Interviewer: What surface does this 90-residue minibinder cover on its target, a RelE/ParE family toxin from a type II toxin-antitoxin system of the Terrabacteria group?

The target is: MKALHFDAYTKKDGTTPFRDFLTTLPAKDRAKLLATITKIEEHGLAEATRQQWVKHLEGEIWEIRSQFANNIQRACYFHAERDHYIITHGFTKKTQKTPRSEIRKAQTFYKLYKQEG

The starting binder is: MSDRELVDALLAEYLGDPGVRAAVEEARARNTRRSRLLLRILISQIRWAIRLFVADQRRARSDEERRRHRRMLEEDIAAIVALVVASLRQ

Structure prediction before any mutation:
């Protein structure tokens, strides 16, 4: 039984930033990120935090943390309602710290989601 | 046919794929708490990949795009199977 569910944010124009990001990844990097997402869905956020599969960034924004070989992927998300969580977008991490621009991007999608909803 | 019904139909089809079937059988044969969890994760990952594929097909503008989406799905399922099998054998 899943503890929670992720979906990807879809813009008004029908594009889905997280989906677009996934198409840029090699298959094993993509599979590893999806595996991490499904482990979080199965185990819940308390366990995911202990396992460092997720981390709080700022305000409503959290990140999913995945790595395959030397490639580090992150996906920002927020809590929508009940057991439903929305992934805003993903990126390949090039620095030790999540760039402020990625946090701001996620915050923008969060605001748009709340206005649309 | 709804997207949910299409995803379920494709999942049933891919659960019959030889590579996927072998991974399922290995997980079931091990029959540990860990291997049963890995089996649920395998199925969930394949379902996620299929959901992405179905979304791709809805937005595709050409047959070339549809073929590319299919190749990506096949690559994803192969990668998912490989990673789960490696985890089963740890």
């Amino acid at each position: 039984m899943k503890a929670l569910h992720f979906d990807a944010y879809t813009k008004k124009d029908g594009t889905t930033p997280f989906r677009d990001f996934l198409t840029t990844l090699p298959a094993k990097d993509r599979a590893k990120l999806l595996a991490t997402i499904t482990k979080i869905e199965e185990h819940g956020l308390a366990e995911a935090t202990r396992q460092q599969w997720v981390k709080h960034l700022e305000g409503e924004i959290w990140e999913i943390r995945s790595q395959f070989a030397n490639n580090i992927q992150r996906a920002c998300y927020f809590h929508a309602e009940r057991d439903h969580y929305i992934i805003t977008h993903g990126f390949t991490k090039k620095t030790q710290k999540t760039p402020r621009s990625e946090i701001r991007k996620a915050q923008t999608f969060y605001k748009l989601y709340k206005q649309e909803g | 046919m709804s997207d949910r019904e299409l995803v379920d139909a494709l999942l049933a089809e891919y659960l019959g794929d030889p590579g996927v079937r072998a991974a399922v059988e290995e997980a079931r044969a091990r029959n540990t708490r860990r291997s049963r969890l890995l089996l649920r994760i395998l199925i969930s990952q394949i379902r996620w990949a299929i959901r992405l594929f179905v979304a791709d097909q809805r937005r595709a503008r050409s047959d070339e795009e549809r073929r590319r989406h299919r190749r990506m799905l096949e690559e994803d399922i192969a990668a998912i199977v490989a990673l789960v099998v490696a985890s089963l054998r740890q």

Designer: A mostly helical face beside a strand, with hydrophobic side chains flanked by charges. The binder's third and fourth helices lie across it. All structures and outcomes here are computed, with no experiment behind them.

Interviewer: Each variant is compared with the parent sequence, the best binder so far. Is Met72Glu with Glu74Asp at least as good?

Designer: No, it is predicted to fall far short. Binder Met72, in helix 4, rests against target Thr23 and Arg30, while binder Glu74 has no lasting contact. The variant has no reliable placement. Burying a charge at 72 may be costly, but neither substitution is isolated.

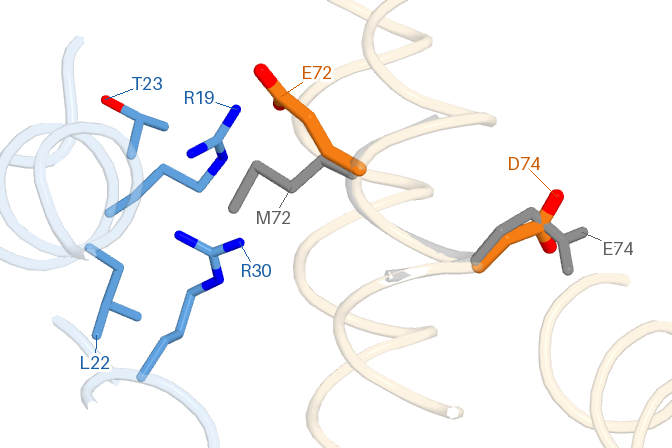
Met72Glu and Glu74Asp are overlaid on the parent pose, with old side chains gray, new ones orange, and target Arg19, Leu22, Thr23 and Arg30 blue. These views use one predicted model apiece and draw its polar contacts as dashes; the text follows the consensus of the predictions, so the two can differ.

Interviewer: Is Arg51Leu with Met72Tyr a downgrade?

Designer: Yes, a large predicted downgrade. Leucine cannot keep the salt bridge from binder Arg51, in helix 3, to target Asp7, and tyrosine puts a rigid ring where flexible methionine fits. Either could explain why no convincing complex emerges.

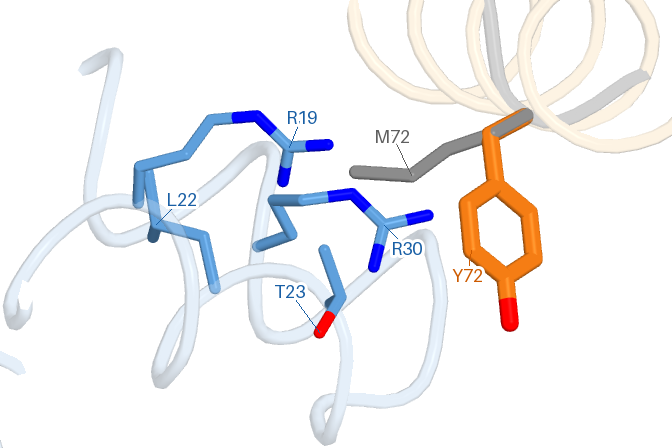
Met72Tyr is overlaid on the parent pose near target Arg19, Leu22, Thr23 and Arg30.

Interviewer: What do Arg51Ala, Asp56Glu and Asp76Asn together do to binding?

Designer: Predicted binding becomes much weaker. The original residues form salt bridges with target Asp7, Arg19 and Arg30, respectively. Removing charge at 51 and 76 while lengthening the acid at 56 plausibly disrupts that pairing, and the binder's position becomes uncertain.

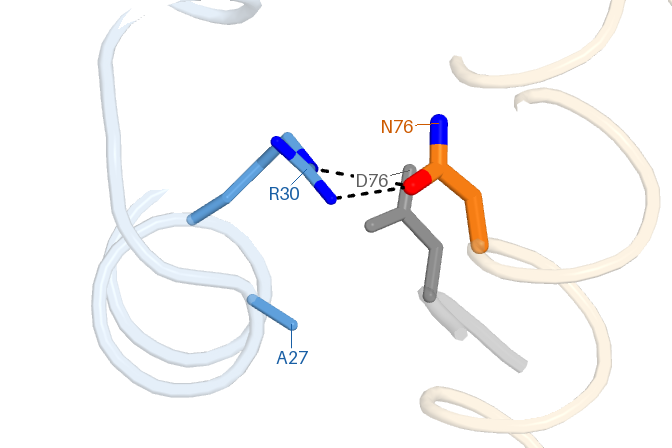
Asp76Asn is shown with target Ala27 and Arg30.

Interviewer: Does Ala55Gln match the parent sequence?

Designer: No, it falls short in the prediction. Binder Ala55, in helix 3, makes no regular contact, and glutamine only grazes target Thr16. In this setting, the longer polar side chain may gain too little to pay for being confined.

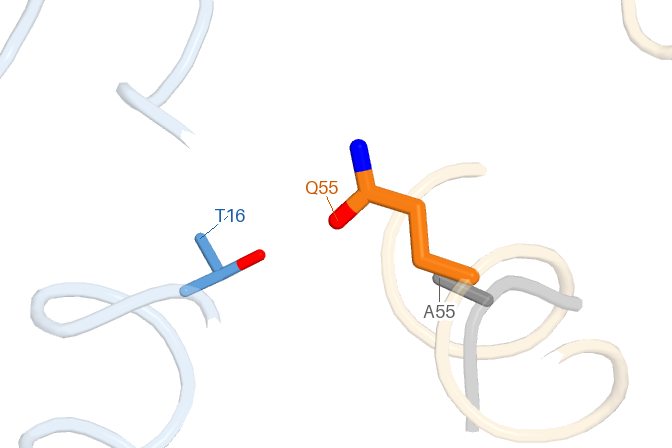
Ala55Gln is shown beside target Thr16.

Interviewer: Should Trp48Val count as a step down?

Designer: Yes, the predicted drop is steep. Binder Trp48, in helix 3, lies against target Phe6, Leu34 and Ile37, a hydrophobic patch spanning strand and helix. Valine is probably too small to cover it, and the variant finds no dependable pose.

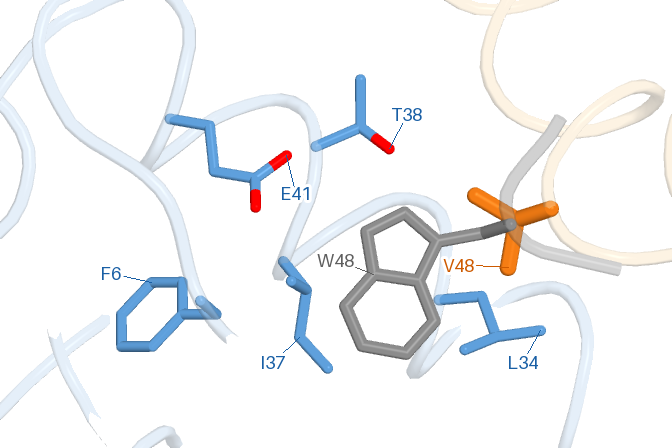
Trp48Val is shown among target Phe6, Leu34, Ile37, Thr38 and Glu41.

Interviewer: How does binding respond to Ala9Arg, Ser44Lys and Leu52Phe?

Designer: It is predicted to strengthen, and this becomes the parent sequence. In helix 3, Lys44 keeps serine's contact with target Thr38 and adds a salt bridge to Glu42. Binder Phe52 retains leucine's contacts with target Arg19 and Leu22, and its larger ring also reaches Ala8 and Phe18. Binder Arg9, in helix 1, stays off the interface, like the alanine before it. Charge pairing and fuller packing could both help, but their shares are unknown.

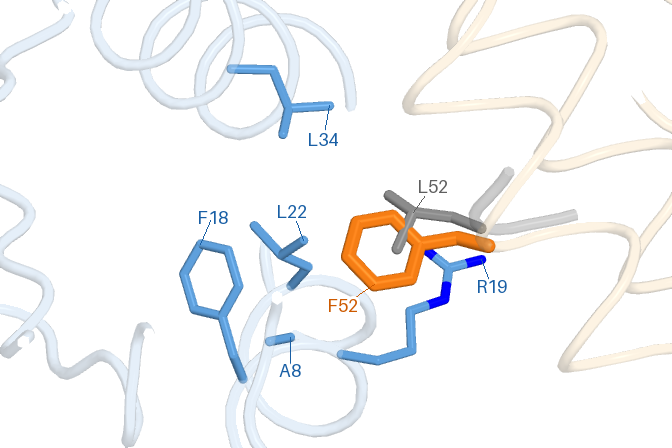
Leu52Phe is shown among target Ala8, Phe18, Arg19, Leu22 and Leu34.

Interviewer: Does Phe52Ala clear the new bar?

Designer: No, it is predicted to miss badly. A methyl group cannot fill the space the ring occupies between target Ala8, Phe18, Arg19 and Leu22. No trustworthy complex remains, suggesting that this position is an anchor.

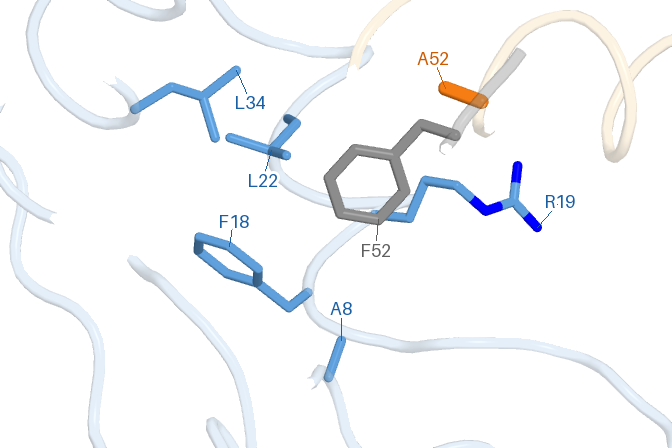
Phe52Ala is shown with target Ala8, Phe18, Arg19, Leu22 and Leu34.

Interviewer: Is Leu83Met a downgrade?

Designer: Yes, a predicted downgrade. Both side chains reach from helix 4 to target Ala31 and Lys32, and binder Ile41 even gains contact with target Thr38. The contacts don't explain this loss.

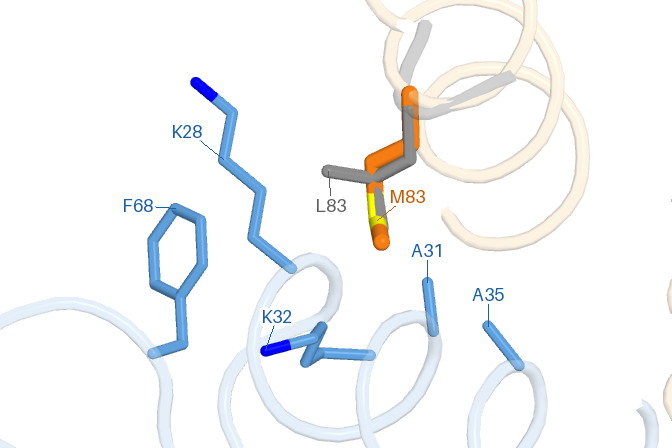
Leu83Met is shown near target Lys28, Ala31, Lys32, Ala35 and Phe68.

Interviewer: What consequence does Asp56Arg have?

Designer: Modelled binding becomes far weaker. Binder Asp56, in helix 3, pairs with target Arg19. Reversing its charge probably turns attraction into repulsion, and the binder no longer settles into a clear position.

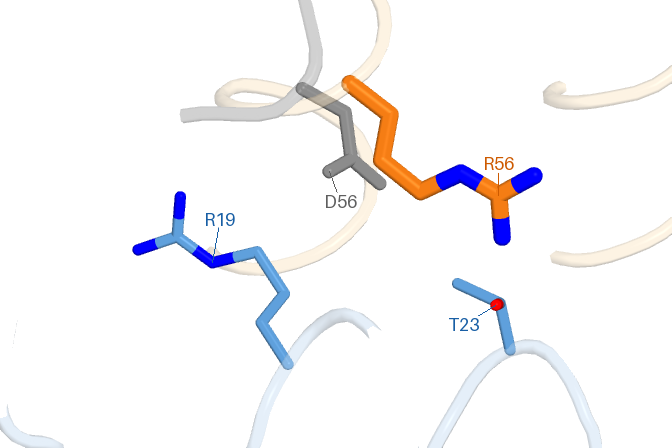
Asp56Arg is shown with target Arg19 and Thr23.

Interviewer: Does Arg40Met with Glu75Tyr hold level with the parent sequence?

Designer: No, it is predicted to be far worse. At 40, in helix 3, methionine touches target Thr38 and Glu42 but loses arginine's salt bridge to the latter. At 75, in helix 4, tyrosine loses glutamate's glancing contact with target Ala27 and Arg30. The binder shifts, so its Leu37 and Lys44 stop packing against target Glu42, and its Gln45 loses a hydrogen bond to the backbone of target Ala31. The missing bridge may start this, though tyrosine could contribute.

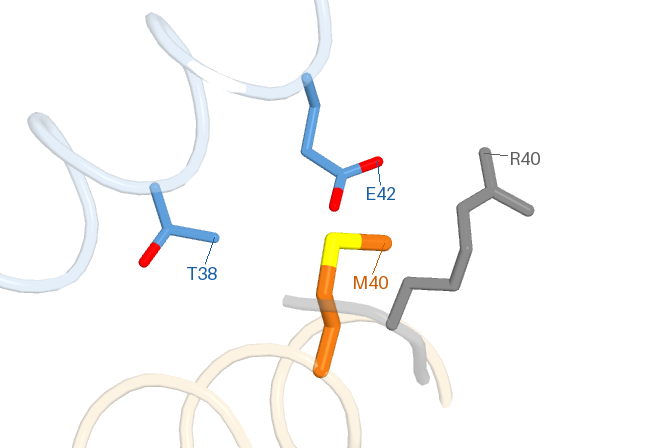
Arg40Met is shown beside target Thr38 and Glu42.

Interviewer: Would Arg59His with Met72Glu be a step backward?

Designer: Yes, a large one, as computed. Binder Arg59, in helix 3, only brushes the target's Gly14 to Thr16 loop and Asp20. The variant cannot be placed reliably, just like the earlier one containing Met72Glu. That casts suspicion on losing methionine's packing against target Thr23 and Arg30, without proving it.

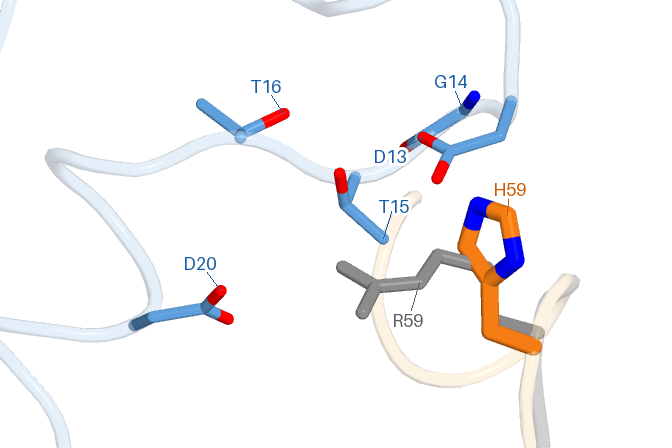
Arg59His is overlaid on the parent pose near target Asp13, Gly14, Thr15, Thr16 and Asp20.

Interviewer: What does Ala82Glu do to binding?

Designer: Predicted binding becomes much stronger, and the substitution joins the parent sequence. Binder Ala82, in helix 4, has no stable partner, whereas glutamate reaches target Lys28 and forms a salt bridge. As this is the only substitution, the added charge pair is the likely reason.

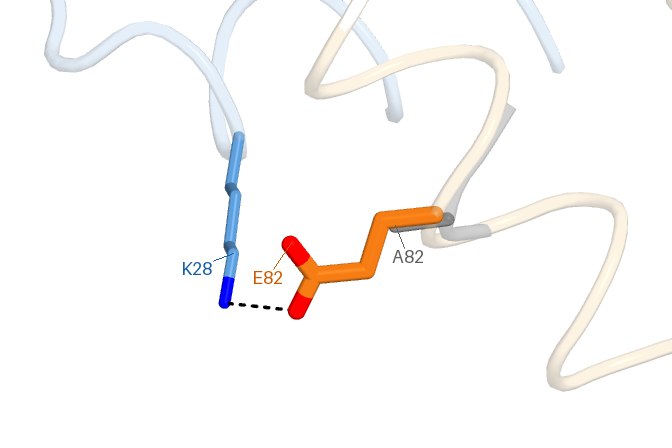
Ala82Glu is shown beside target Lys28.

Interviewer: Does Phe52Arg with Glu75Lys meet that standard?

Designer: No, it falls far below it in the prediction. Binder Glu75 only skims target Ala27, so position 52 is the likelier cause. Arginine there would bring positive charge into a largely hydrophobic site beside target Arg19. No credible bound arrangement emerges.

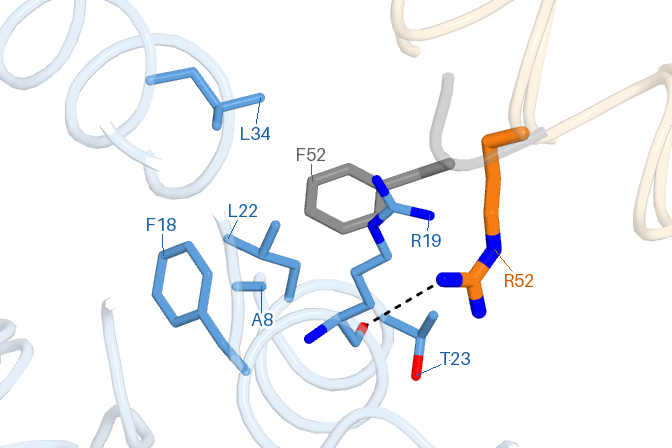
Phe52Arg is shown among target Ala8, Phe18, Arg19, Leu22, Thr23 and Leu34.

Interviewer: Is Gln45Ala with Ala55Gln a downgrade?

Designer: No, a predicted upgrade, and both are carried forward. In helix 3, Ala45 still touches target Leu34 but gives up glutamine's contact with Ala35 and hydrogen bond to Ala31. Binder Gln55 now hydrogen-bonds to target Thr16. Binder Ile41 gains packing against target Ala35 and Thr38, while binder Lys44 trades packing against target Glu42 for an added salt bridge to Glu41. Since Ala55Gln alone hurts an earlier parent, context seems to matter. Perhaps the smaller residue at 45 lets the helix settle differently, though the intervening substitutions could also play a part.

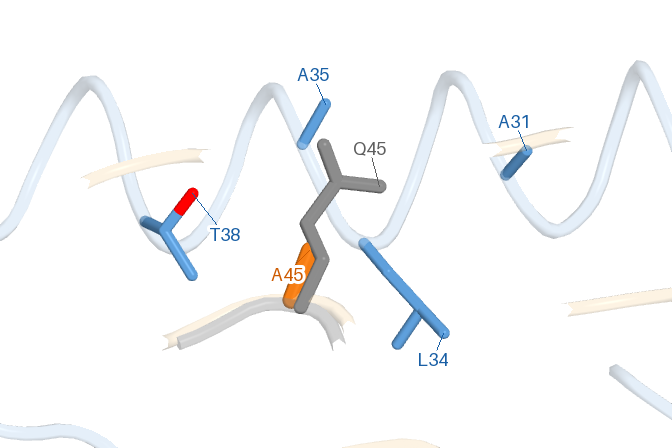
Gln45Ala is shown with target Ala31, Leu34, Ala35 and Thr38.

Interviewer: What follows from combining Lys44Arg, Glu75Trp and Glu82Arg?

Designer: Binding is expected to weaken. Binder Arg44 preserves the bridges to target Glu41 and Glu42, and binder Trp75 hardly reaches target Ala27. Arginine at 82 loses the bridge to target Lys28 and puts like charges together, the most plausible cause. Packing also disappears between binder Ala45 and target Leu34, and between binder Ala79 and target Lys28.

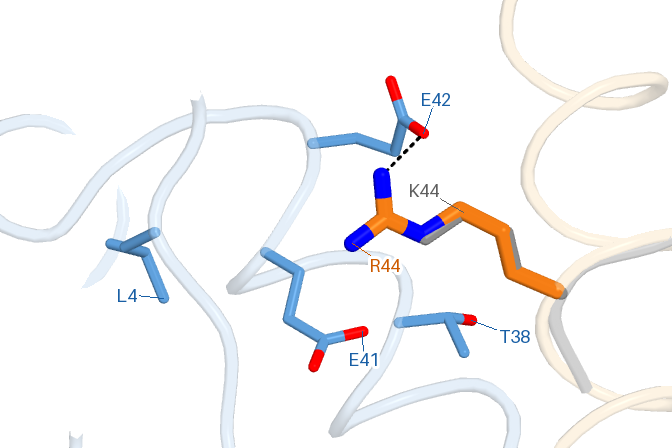
Lys44Arg is shown near target Leu4, Thr38, Glu41 and Glu42.

Interviewer: Is Trp48Leu at least as good as the parent sequence?

Designer: No, it is predicted to fall short. Leucine keeps contact with target Leu34 and Ile37 but misses Phe6 and Asp7 on the strand. Nearby contacts rearrange: binder Arg51 gains a hydrogen bond to the backbone of target Phe6, for instance, while binder Lys44 loses its bridge to target Glu41. As with valine, hydrophobicity without tryptophan's breadth seems insufficient.

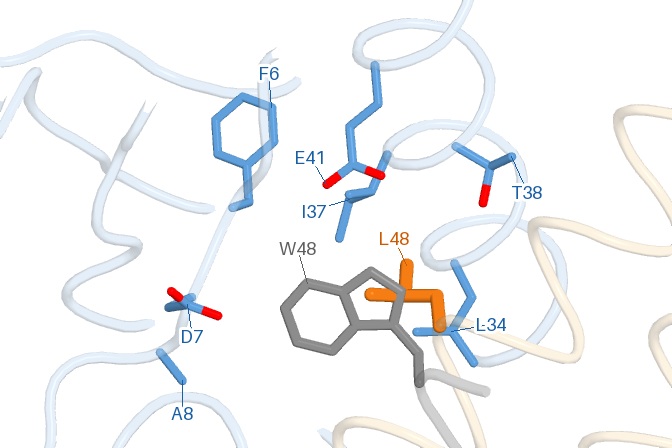
Trp48Leu is shown among target Phe6, Asp7, Ala8, Leu34, Ile37, Thr38 and Glu41.

Interviewer: Which design comes out best overall?

Designer: The one carrying Ala9Arg, Ser44Lys, Gln45Ala, Leu52Phe, Ala55Gln and Ala82Glu. It is predicted to bind far better than the start, with a confidently modelled interface.

Its sequence is: MSDRELVDRLLAEYLGDPGVRAAVEEARARNTRRSRLLLRILIKAIRWAIRFFVQDQRRARSDEERRRHRRMLEEDIAAIVELVVASLRQ

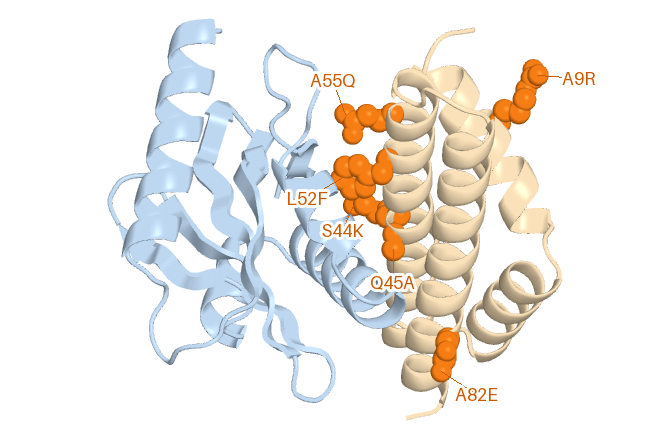
The final complex shows the target in pale blue and the binder in pale orange, with side chains that differ from the start as orange spheres.

Interviewer: What does this target want from a binder?

Designer: The predictions favor large aromatic side chains on helix 3: tryptophan at 48 over target Phe6, Leu34 and Ile37, and phenylalanine at 52 against target Ala8, Arg19 and Leu22. Around them, they favor complementary charges. Acids at binder 56, 76 and 82 face target Arg19, Arg30 and Lys28, while basic residues at 40, 44 and 51 meet target Glu42, Glu41 and Asp7. Among these charged positions, only 56 and 82 have support from single substitutions.

They also favor alanine at 45 together with glutamine at 55, leucine at 83 and, less certainly, methionine at 72. They argue against shrinking either aromatic anchor, placing charge at 52 or 72, and removing or reversing the charges that pair with the target.